User: The target is a bacterial HMA domain-containing protein: MTTVDVVFRYGQVPGEPEMRALDNLREVYGIRRIRFNEKDRTVRVEYDATRLNESTVAALLRRSGLDITEKLQLV

The starting design is a nanobody: QVQLVESGGGLVQAGGSLRLSCAASGLRLSLYDMGWFRQAPGKEREFVAAITTGGSTYYADSVKGRFTISRDNSKNTQYLQMNSLKPEDTAVYYCAAFSITDGYREEWVDYWGQGTQVTVSS

How does it sit on the target?

Advisor: All structures and binding effects here come from computational prediction, not laboratory measurement. Numbering is sequential along each chain, and residues are the binder's unless marked as the target's.

In CDR1, Leu31 rests against target Met19, Phe36 and Glu38, while Arg28 and Asp33 form salt bridges with target Glu38 and Arg26, respectively. CDR2 meets the target helix bearing Met19 and Asp23, and framework Asn73 hydrogen-bonds to target Glu16. CDR3 runs along a target strand, where Ile100 pairs backbones with target Ile34.

User: If we make Leu31→Tyr, at that CDR1 contact with target Met19, Phe36 and Glu38, do we lose affinity?

Advisor: No, we are predicted to gain it, and this candidate becomes the working design. Tyrosine keeps those contacts and reaches target Pro14, hydrogen-bonding to its backbone. The longer reach probably helps, as may new hydrogen bonds from CDR3 to target Arg26 and Arg32.

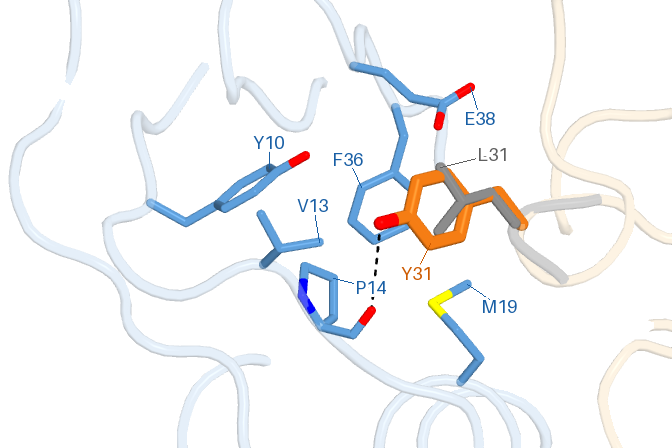
Leu31→Tyr near target Pro14, Met19, Phe36 and Glu38, with the old side chain gray, the new one orange and target residues blue. In every panel, a dashed line is a polar contact in that particular model; the text counts only contacts that most of the models share.

User: CDR1's Leu27 only grazes target Glu38, and CDR2's Ser56 target Asp23. Is Leu27→Phe with Ser56→Arg expected to enhance or reduce affinity?

Advisor: It is expected to enhance it, and both carry forward. Phe27 remains peripheral, while Arg56 forms a salt bridge with target Glu27. That charge pair is a plausible cause, though neither replacement is tested alone. Tyr31 loses its hydrogen bond.

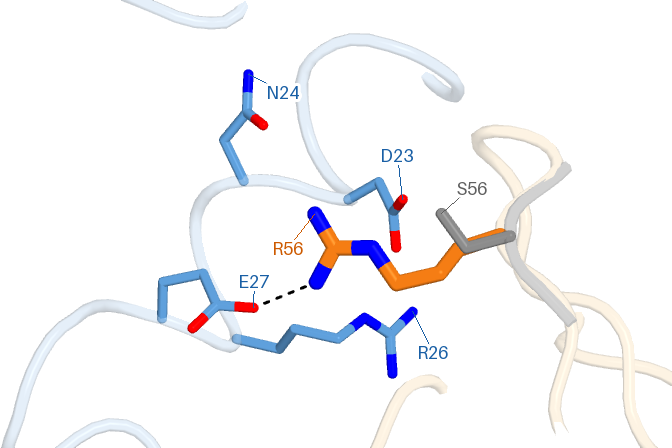
Ser56→Arg near target Asp23 and Glu27.

User: Arg28 and Arg56 pair with target Glu38 and Glu27, and CDR3's Thr101 hydrogen-bonds through its backbone to target Arg26. Is binding preserved with Arg28→Lys, Arg56→Tyr and Thr101→Phe?

Advisor: No, predicted binding is greatly reduced, and no reliable placement emerges. A lost charge pair or crowding by phenylalanine could be responsible.

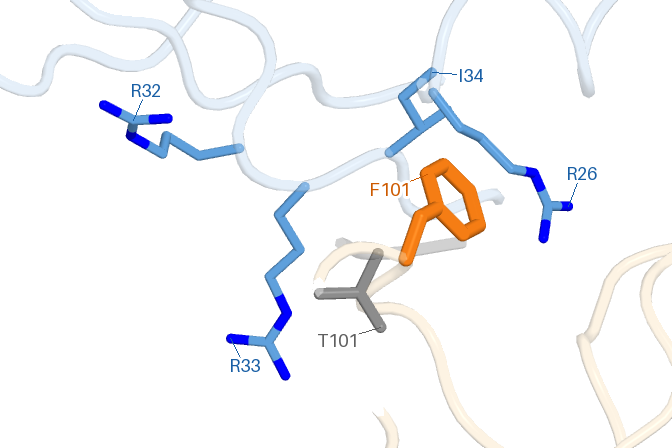
Thr101→Phe near target Arg26 and Arg33.

User: Phe27 skims target Glu38, and Thr101 still bonds to target Arg26. Claim: a candidate with Phe27→Leu and Thr101→Ala binds about as well as the working design. True or false?

Advisor: False; it is predicted to bind worse. Ala101 keeps the backbone bond and adds contact with target Arg33, while Leu27 stays marginal. The contacts don't explain the decline.

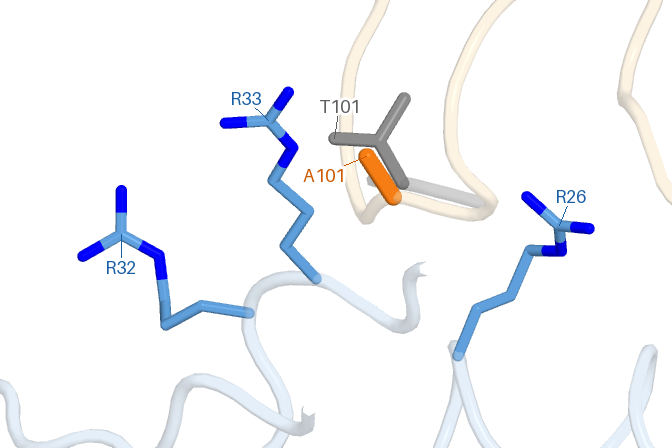
Thr101→Ala near target Arg26, Arg32 and Arg33.

User: Tyr31 covers the patch around target Met19, Asp33 pairs with target Arg26, and Ile100 lies along target Ile34. Can a candidate with Tyr31→Trp, Asp33→Tyr and Ile100→Asp out-bind the working design?

Advisor: No, it falls far short in the prediction, with no trustworthy pose. Adding bulk, removing a salt bridge and putting charge beside a hydrophobic residue might each contribute.

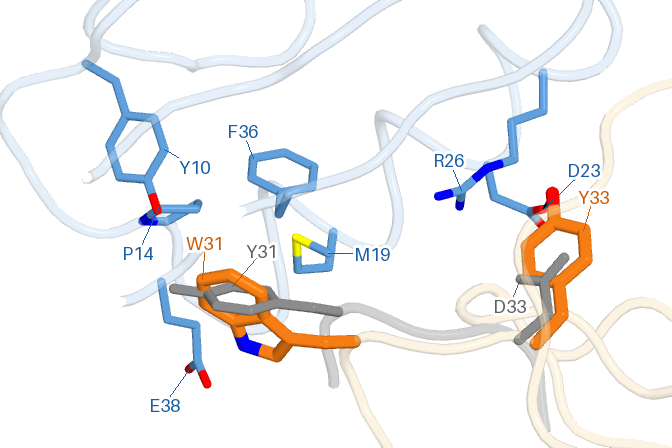
Tyr31→Trp and Asp33→Tyr near target Met19, Arg26 and Phe36.

User: Tyr31 and Thr101 sit as before, and CDR2's Gly54 brushes target Arg20 and Asp23. Do Tyr31→Glu, Gly54→Ala and Thr101→Ala together strengthen or weaken the complex?

Advisor: They sharply weaken the modelled complex, leaving its arrangement uncertain. Glutamate probably suits neither the hydrophobic patch nor target Glu38, but its effect isn't isolated.

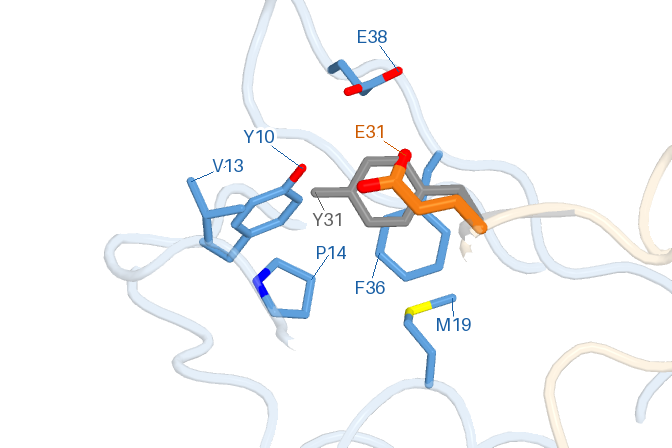
Tyr31→Glu, laid onto the earlier design's pose, near target Met19, Phe36 and Glu38.

User: CDR2's Thr53 touches target Met19 and hydrogen-bonds to its backbone, while CDR3's Tyr104 hardly reaches target Arg26. If we make Thr53→Asp and Tyr104→Phe, do we lose affinity?

Advisor: Yes, predicted affinity falls steeply, and the binder can't be placed reliably. One possible reason is that aspartate cannot donate a hydrogen bond as threonine's hydroxyl can.

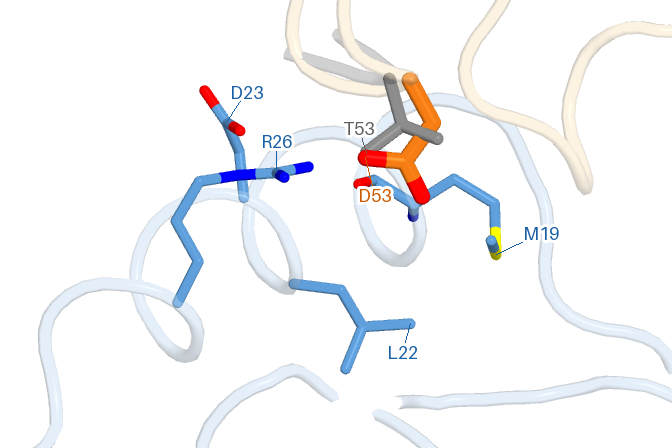
Thr53→Asp, laid onto the earlier design's pose, near target Met19 and Asp23.

User: CDR2's Thr52 hydrogen-bonds to target Asp23 and leans on target Arg26. Tyr31 still covers its patch, and Thr101 bonds to target Arg26. Should Tyr31→Leu, Thr52→Ser and Thr101→Ala enhance or reduce affinity?

Advisor: They are expected to enhance it, and all three enter the working design. Leu31 gives up target Pro14, Ser52 keeps its hydrogen bond, and Ala101 touches target Arg33. Gly54 gains a backbone bond to target Asp23, perhaps because the smaller serine lets CDR2 settle closer. Credit belongs to the combination, since tyrosine is favored over leucine in the starting design and Ala101 also appears in poorer candidates.

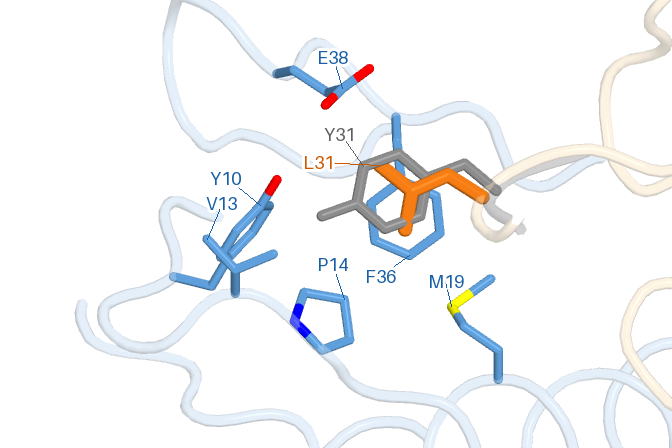
Tyr31→Leu near target Pro14, Met19 and Phe36.

User: Arg28 now touches target Val13 and holds target Glu38 by a salt bridge and a backbone hydrogen bond. Is binding preserved with Arg28→Thr?

Advisor: Yes, predicted binding is essentially preserved, and the working design keeps Arg28. Threonine retains the backbone bond and adds a side-chain hydrogen bond to target Glu38, suggesting that the salt bridge is replaceable.

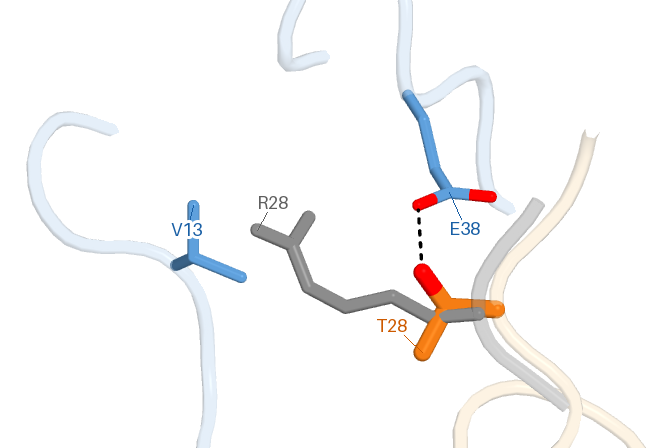
Arg28→Thr near target Val13 and Glu38.

User: In CDR1, Ser30 lightly contacts target Met19, and Tyr32 target Phe36. Claim: Ser30→Arg with Tyr32→Asp leaves binding about equal. True or false?

Advisor: False; computed binding is far worse, with no dependable pose. Such light contacts don't explain it, though Tyr32 might support the loop's shape.

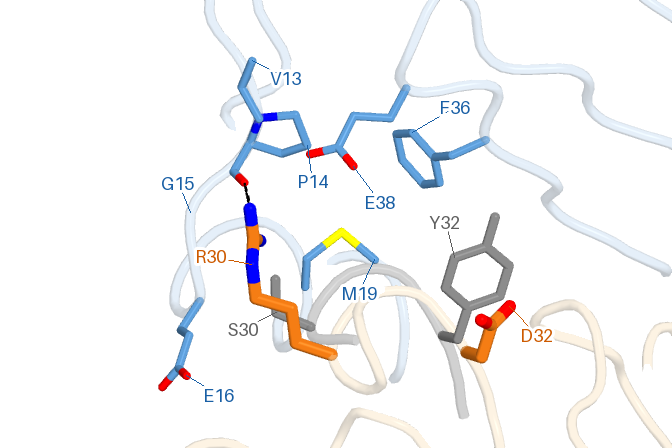
Ser30→Arg and Tyr32→Asp near target Met19 and Phe36.

User: Arg28 holds target Glu38, Tyr32 grazes target Phe36, and Ile100 nestles against target Arg26 and Ile34. Can a candidate with Arg28→Lys, Tyr32→Leu and Ile100→Leu out-bind the working design?

Advisor: No, it is predicted to fall far short, and its position is unresolved. Losing the aromatic ring or isoleucine's strand-favoring shape may matter, but the effects can't be separated.

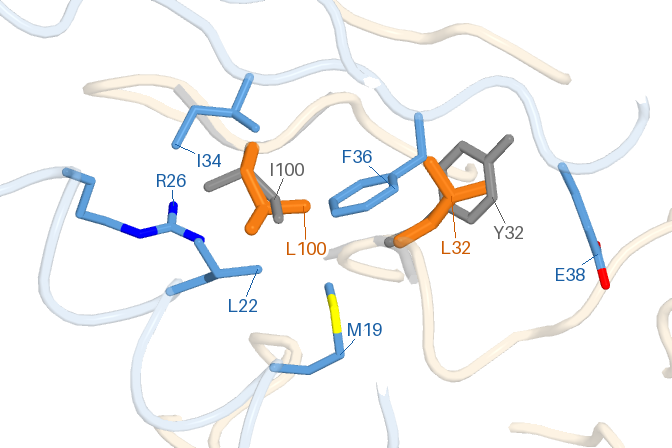
Ile100→Leu and Tyr32→Leu near target Ile34 and Phe36.

User: Leu31 sits against target Met19 and Phe36, while Ser52 and Gly54 bond to target Asp23. Do Leu31→Lys, Ser52→Asp and Gly54→Leu strengthen or weaken the complex?

Advisor: They are predicted to weaken it severely, and no convincing pose remains. Likely difficulties include charge on the hydrophobic patch, an acid facing target Asp23, and bulk where glycine approaches the helix.

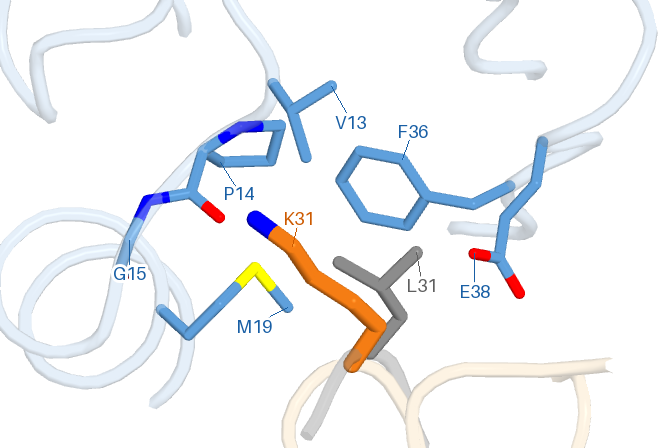
Leu31→Lys, laid onto the earlier design's pose, near target Met19 and Phe36.

User: Arg56 now forms salt bridges with target Asp23 and Glu27, though it lies near target Arg26. If we make Arg56→Asp, do we lose affinity?

Advisor: Yes, predicted affinity falls. Both bridges vanish, Asp56 sits near the like-charged target Asp23, and Gly54 loses its bond. This single replacement suggests that positive charge suits the position.

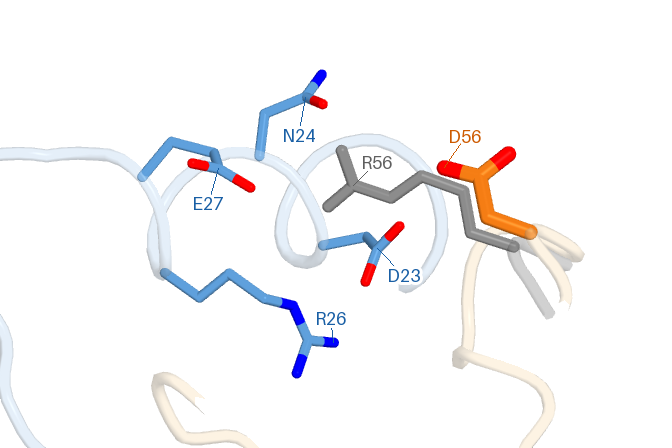
Arg56→Asp near target Asp23, Arg26 and Glu27.

User: Ser52 hydrogen-bonds to target Asp23. Is Ser52→His expected to be affinity-enhancing or affinity-reducing?

Advisor: It is expected to be reducing. Histidine keeps the bond and presses against target Asp23 and Arg26, but Gly54's bond disappears. The ring may hold the loop away from the helix.

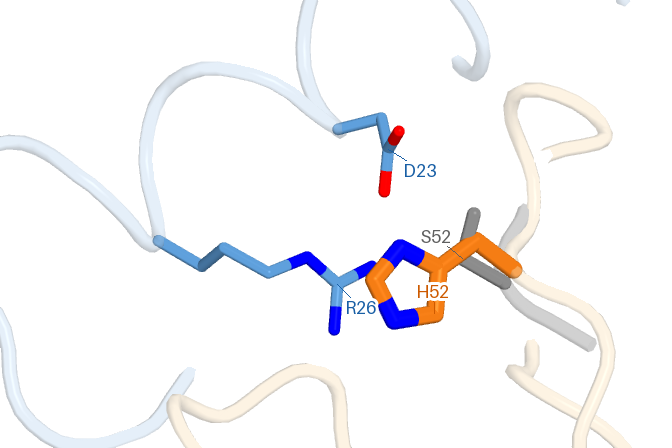
Ser52→His near target Asp23 and Arg26.

User: Leu31 meets the target's Met19 patch, Ile100 touches target Arg26 and Ile34, and CDR3's Asp110 pairs with target Arg33 and Arg35. Is binding preserved with Leu31→Val, Ile100→Met and Asp110→Glu?

Advisor: No, modelled binding is reduced. Val31 keeps the same partners. Met100 retains the backbone pairing but shifts its side-chain contact to target Leu22, and Glu110 pairs only with target Arg33. A looser fit along the strand may be the cost.

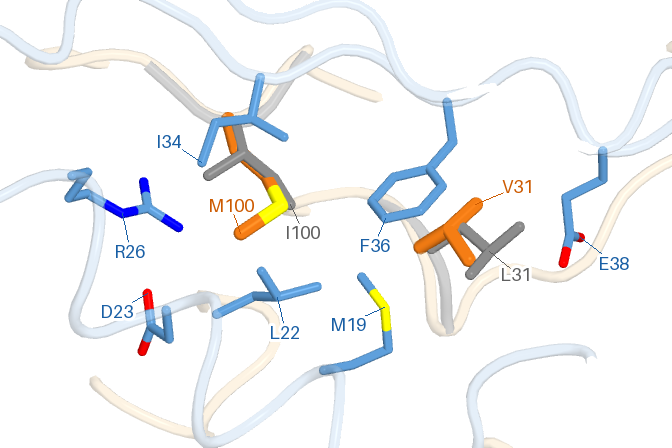
Ile100→Met and Leu31→Val near target Met19, Leu22 and Ile34.

User: Asp33 lies near target Asp23 and pairs with target Arg26, which Tyr104 just brushes. Claim: Asp33→Asn with Tyr104→Arg binds about as well as the working design. True or false?

Advisor: False; it is predicted to bind worse. Asn33 has no stable target contact, and Arg104 lies near target Arg26. Attraction to that arginine has probably given way to repulsion.

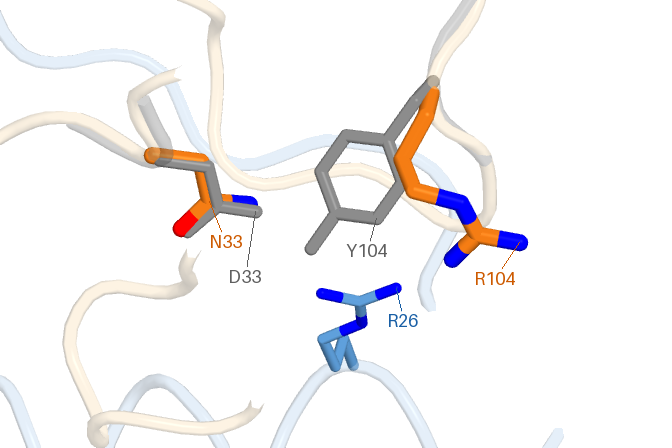
Asp33→Asn and Tyr104→Arg near target Arg26.

User: Arg28 contacts target Val13 and Glu38, CDR2's Gly55 skims target Asp23, and CDR3's Trp108 rests on target Arg33. Can a candidate with Arg28→His, Gly55→Asn and Trp108→Asn out-bind the working design?

Advisor: Yes, it is predicted to, and it becomes the working design. His28 hydrogen-bonds to target Glu38 through both backbone and side chain, Asn108 hydrogen-bonds to target Arg33, and Leu31 now reaches target Pro14. Asn55 makes no lasting contact. The new polar bonds may help, but no replacement can be singled out.

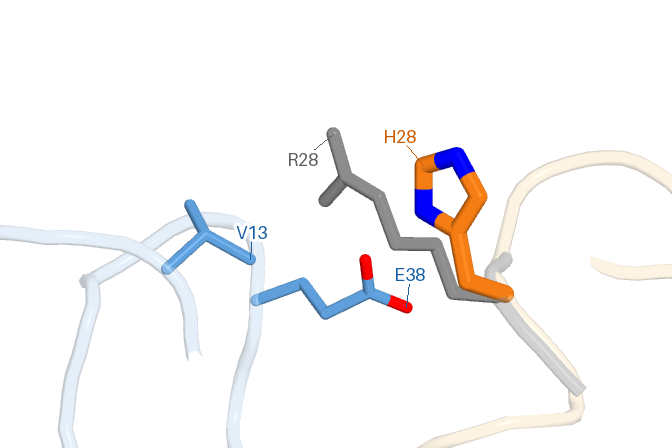
Arg28→His near target Val13 and Glu38.

User: Leu31 now lies against target Pro14, Met19, Phe36 and Glu38. Does Leu31→Asn strengthen or weaken the complex?

Advisor: It greatly weakens the predicted complex. Asparagine still touches target Met19 and gains a hydrogen bond to target Glu38, but loses target Pro14 and Phe36. A polar bond apparently cannot replace that hydrophobic cover.

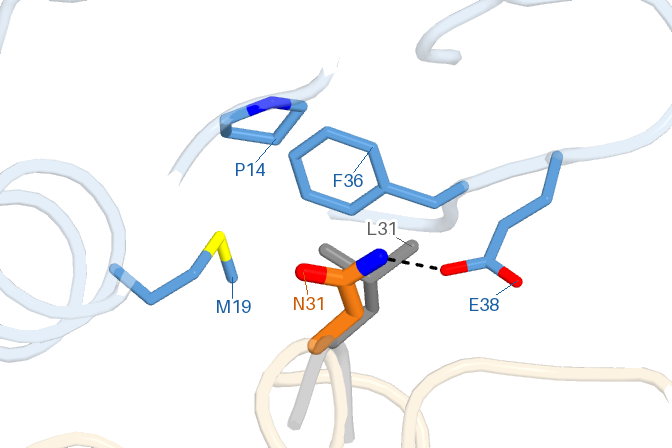
Leu31→Asn near target Pro14, Met19, Phe36 and Glu38.

User: Which design is best overall?

Advisor: It is the working design carrying Leu27→Phe, Arg28→His, Thr52→Ser, Gly55→Asn, Ser56→Arg, Thr101→Ala and Trp108→Asn. It is predicted to bind far better than the start, with a confidently modelled interface.

Its sequence is: QVQLVESGGGLVQAGGSLRLSCAASGFHLSLYDMGWFRQAPGKEREFVAAISTGNRTYYADSVKGRFTISRDNSKNTQYLQMNSLKPEDTAVYYCAAFSIADGYREENVDYWGQGTQVTVSS

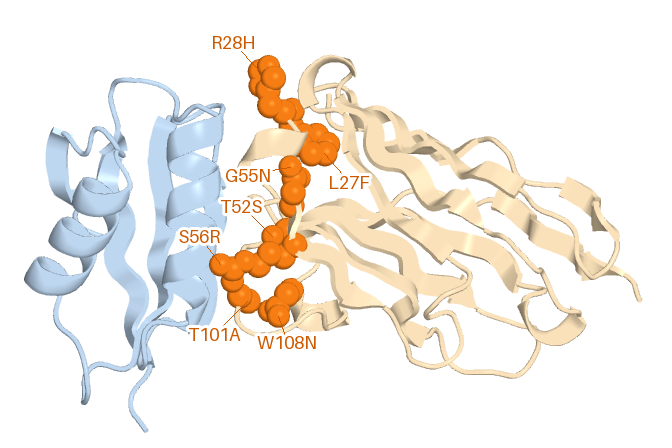
The whole final complex, with the target pale blue, the binder pale orange and side chains that differ from the start as orange spheres.

User: What does this target want from a binder?

Advisor: In CDR1, the predictions favor leucine or tyrosine at 31, covering target Pro14, Met19 and Phe36. Position 28 suits a hydrogen-bond partner for target Glu38, with no charge required, and Asp33 complements target Arg26.

In CDR2, they favor small Ser52 and Gly54 beside target Asp23, Thr53 against target Met19, and Arg56 pairing with target Asp23 and Glu27. In CDR3, they favor Ile100 along target Ile34, a small residue at 101, and polar or acidic partners, Asn108 and Asp110, for target Arg33 and Arg35.

The clearest things to avoid are asparagine at 31, a bulky histidine at 52 and an acid at 56. Charge at 31, acids at 52 or 53, and replacing Tyr32 or Ile100 also look unfavorable, although that evidence, like the support for Asp33, Gly54 and the CDR3 choices, comes only from combined replacements.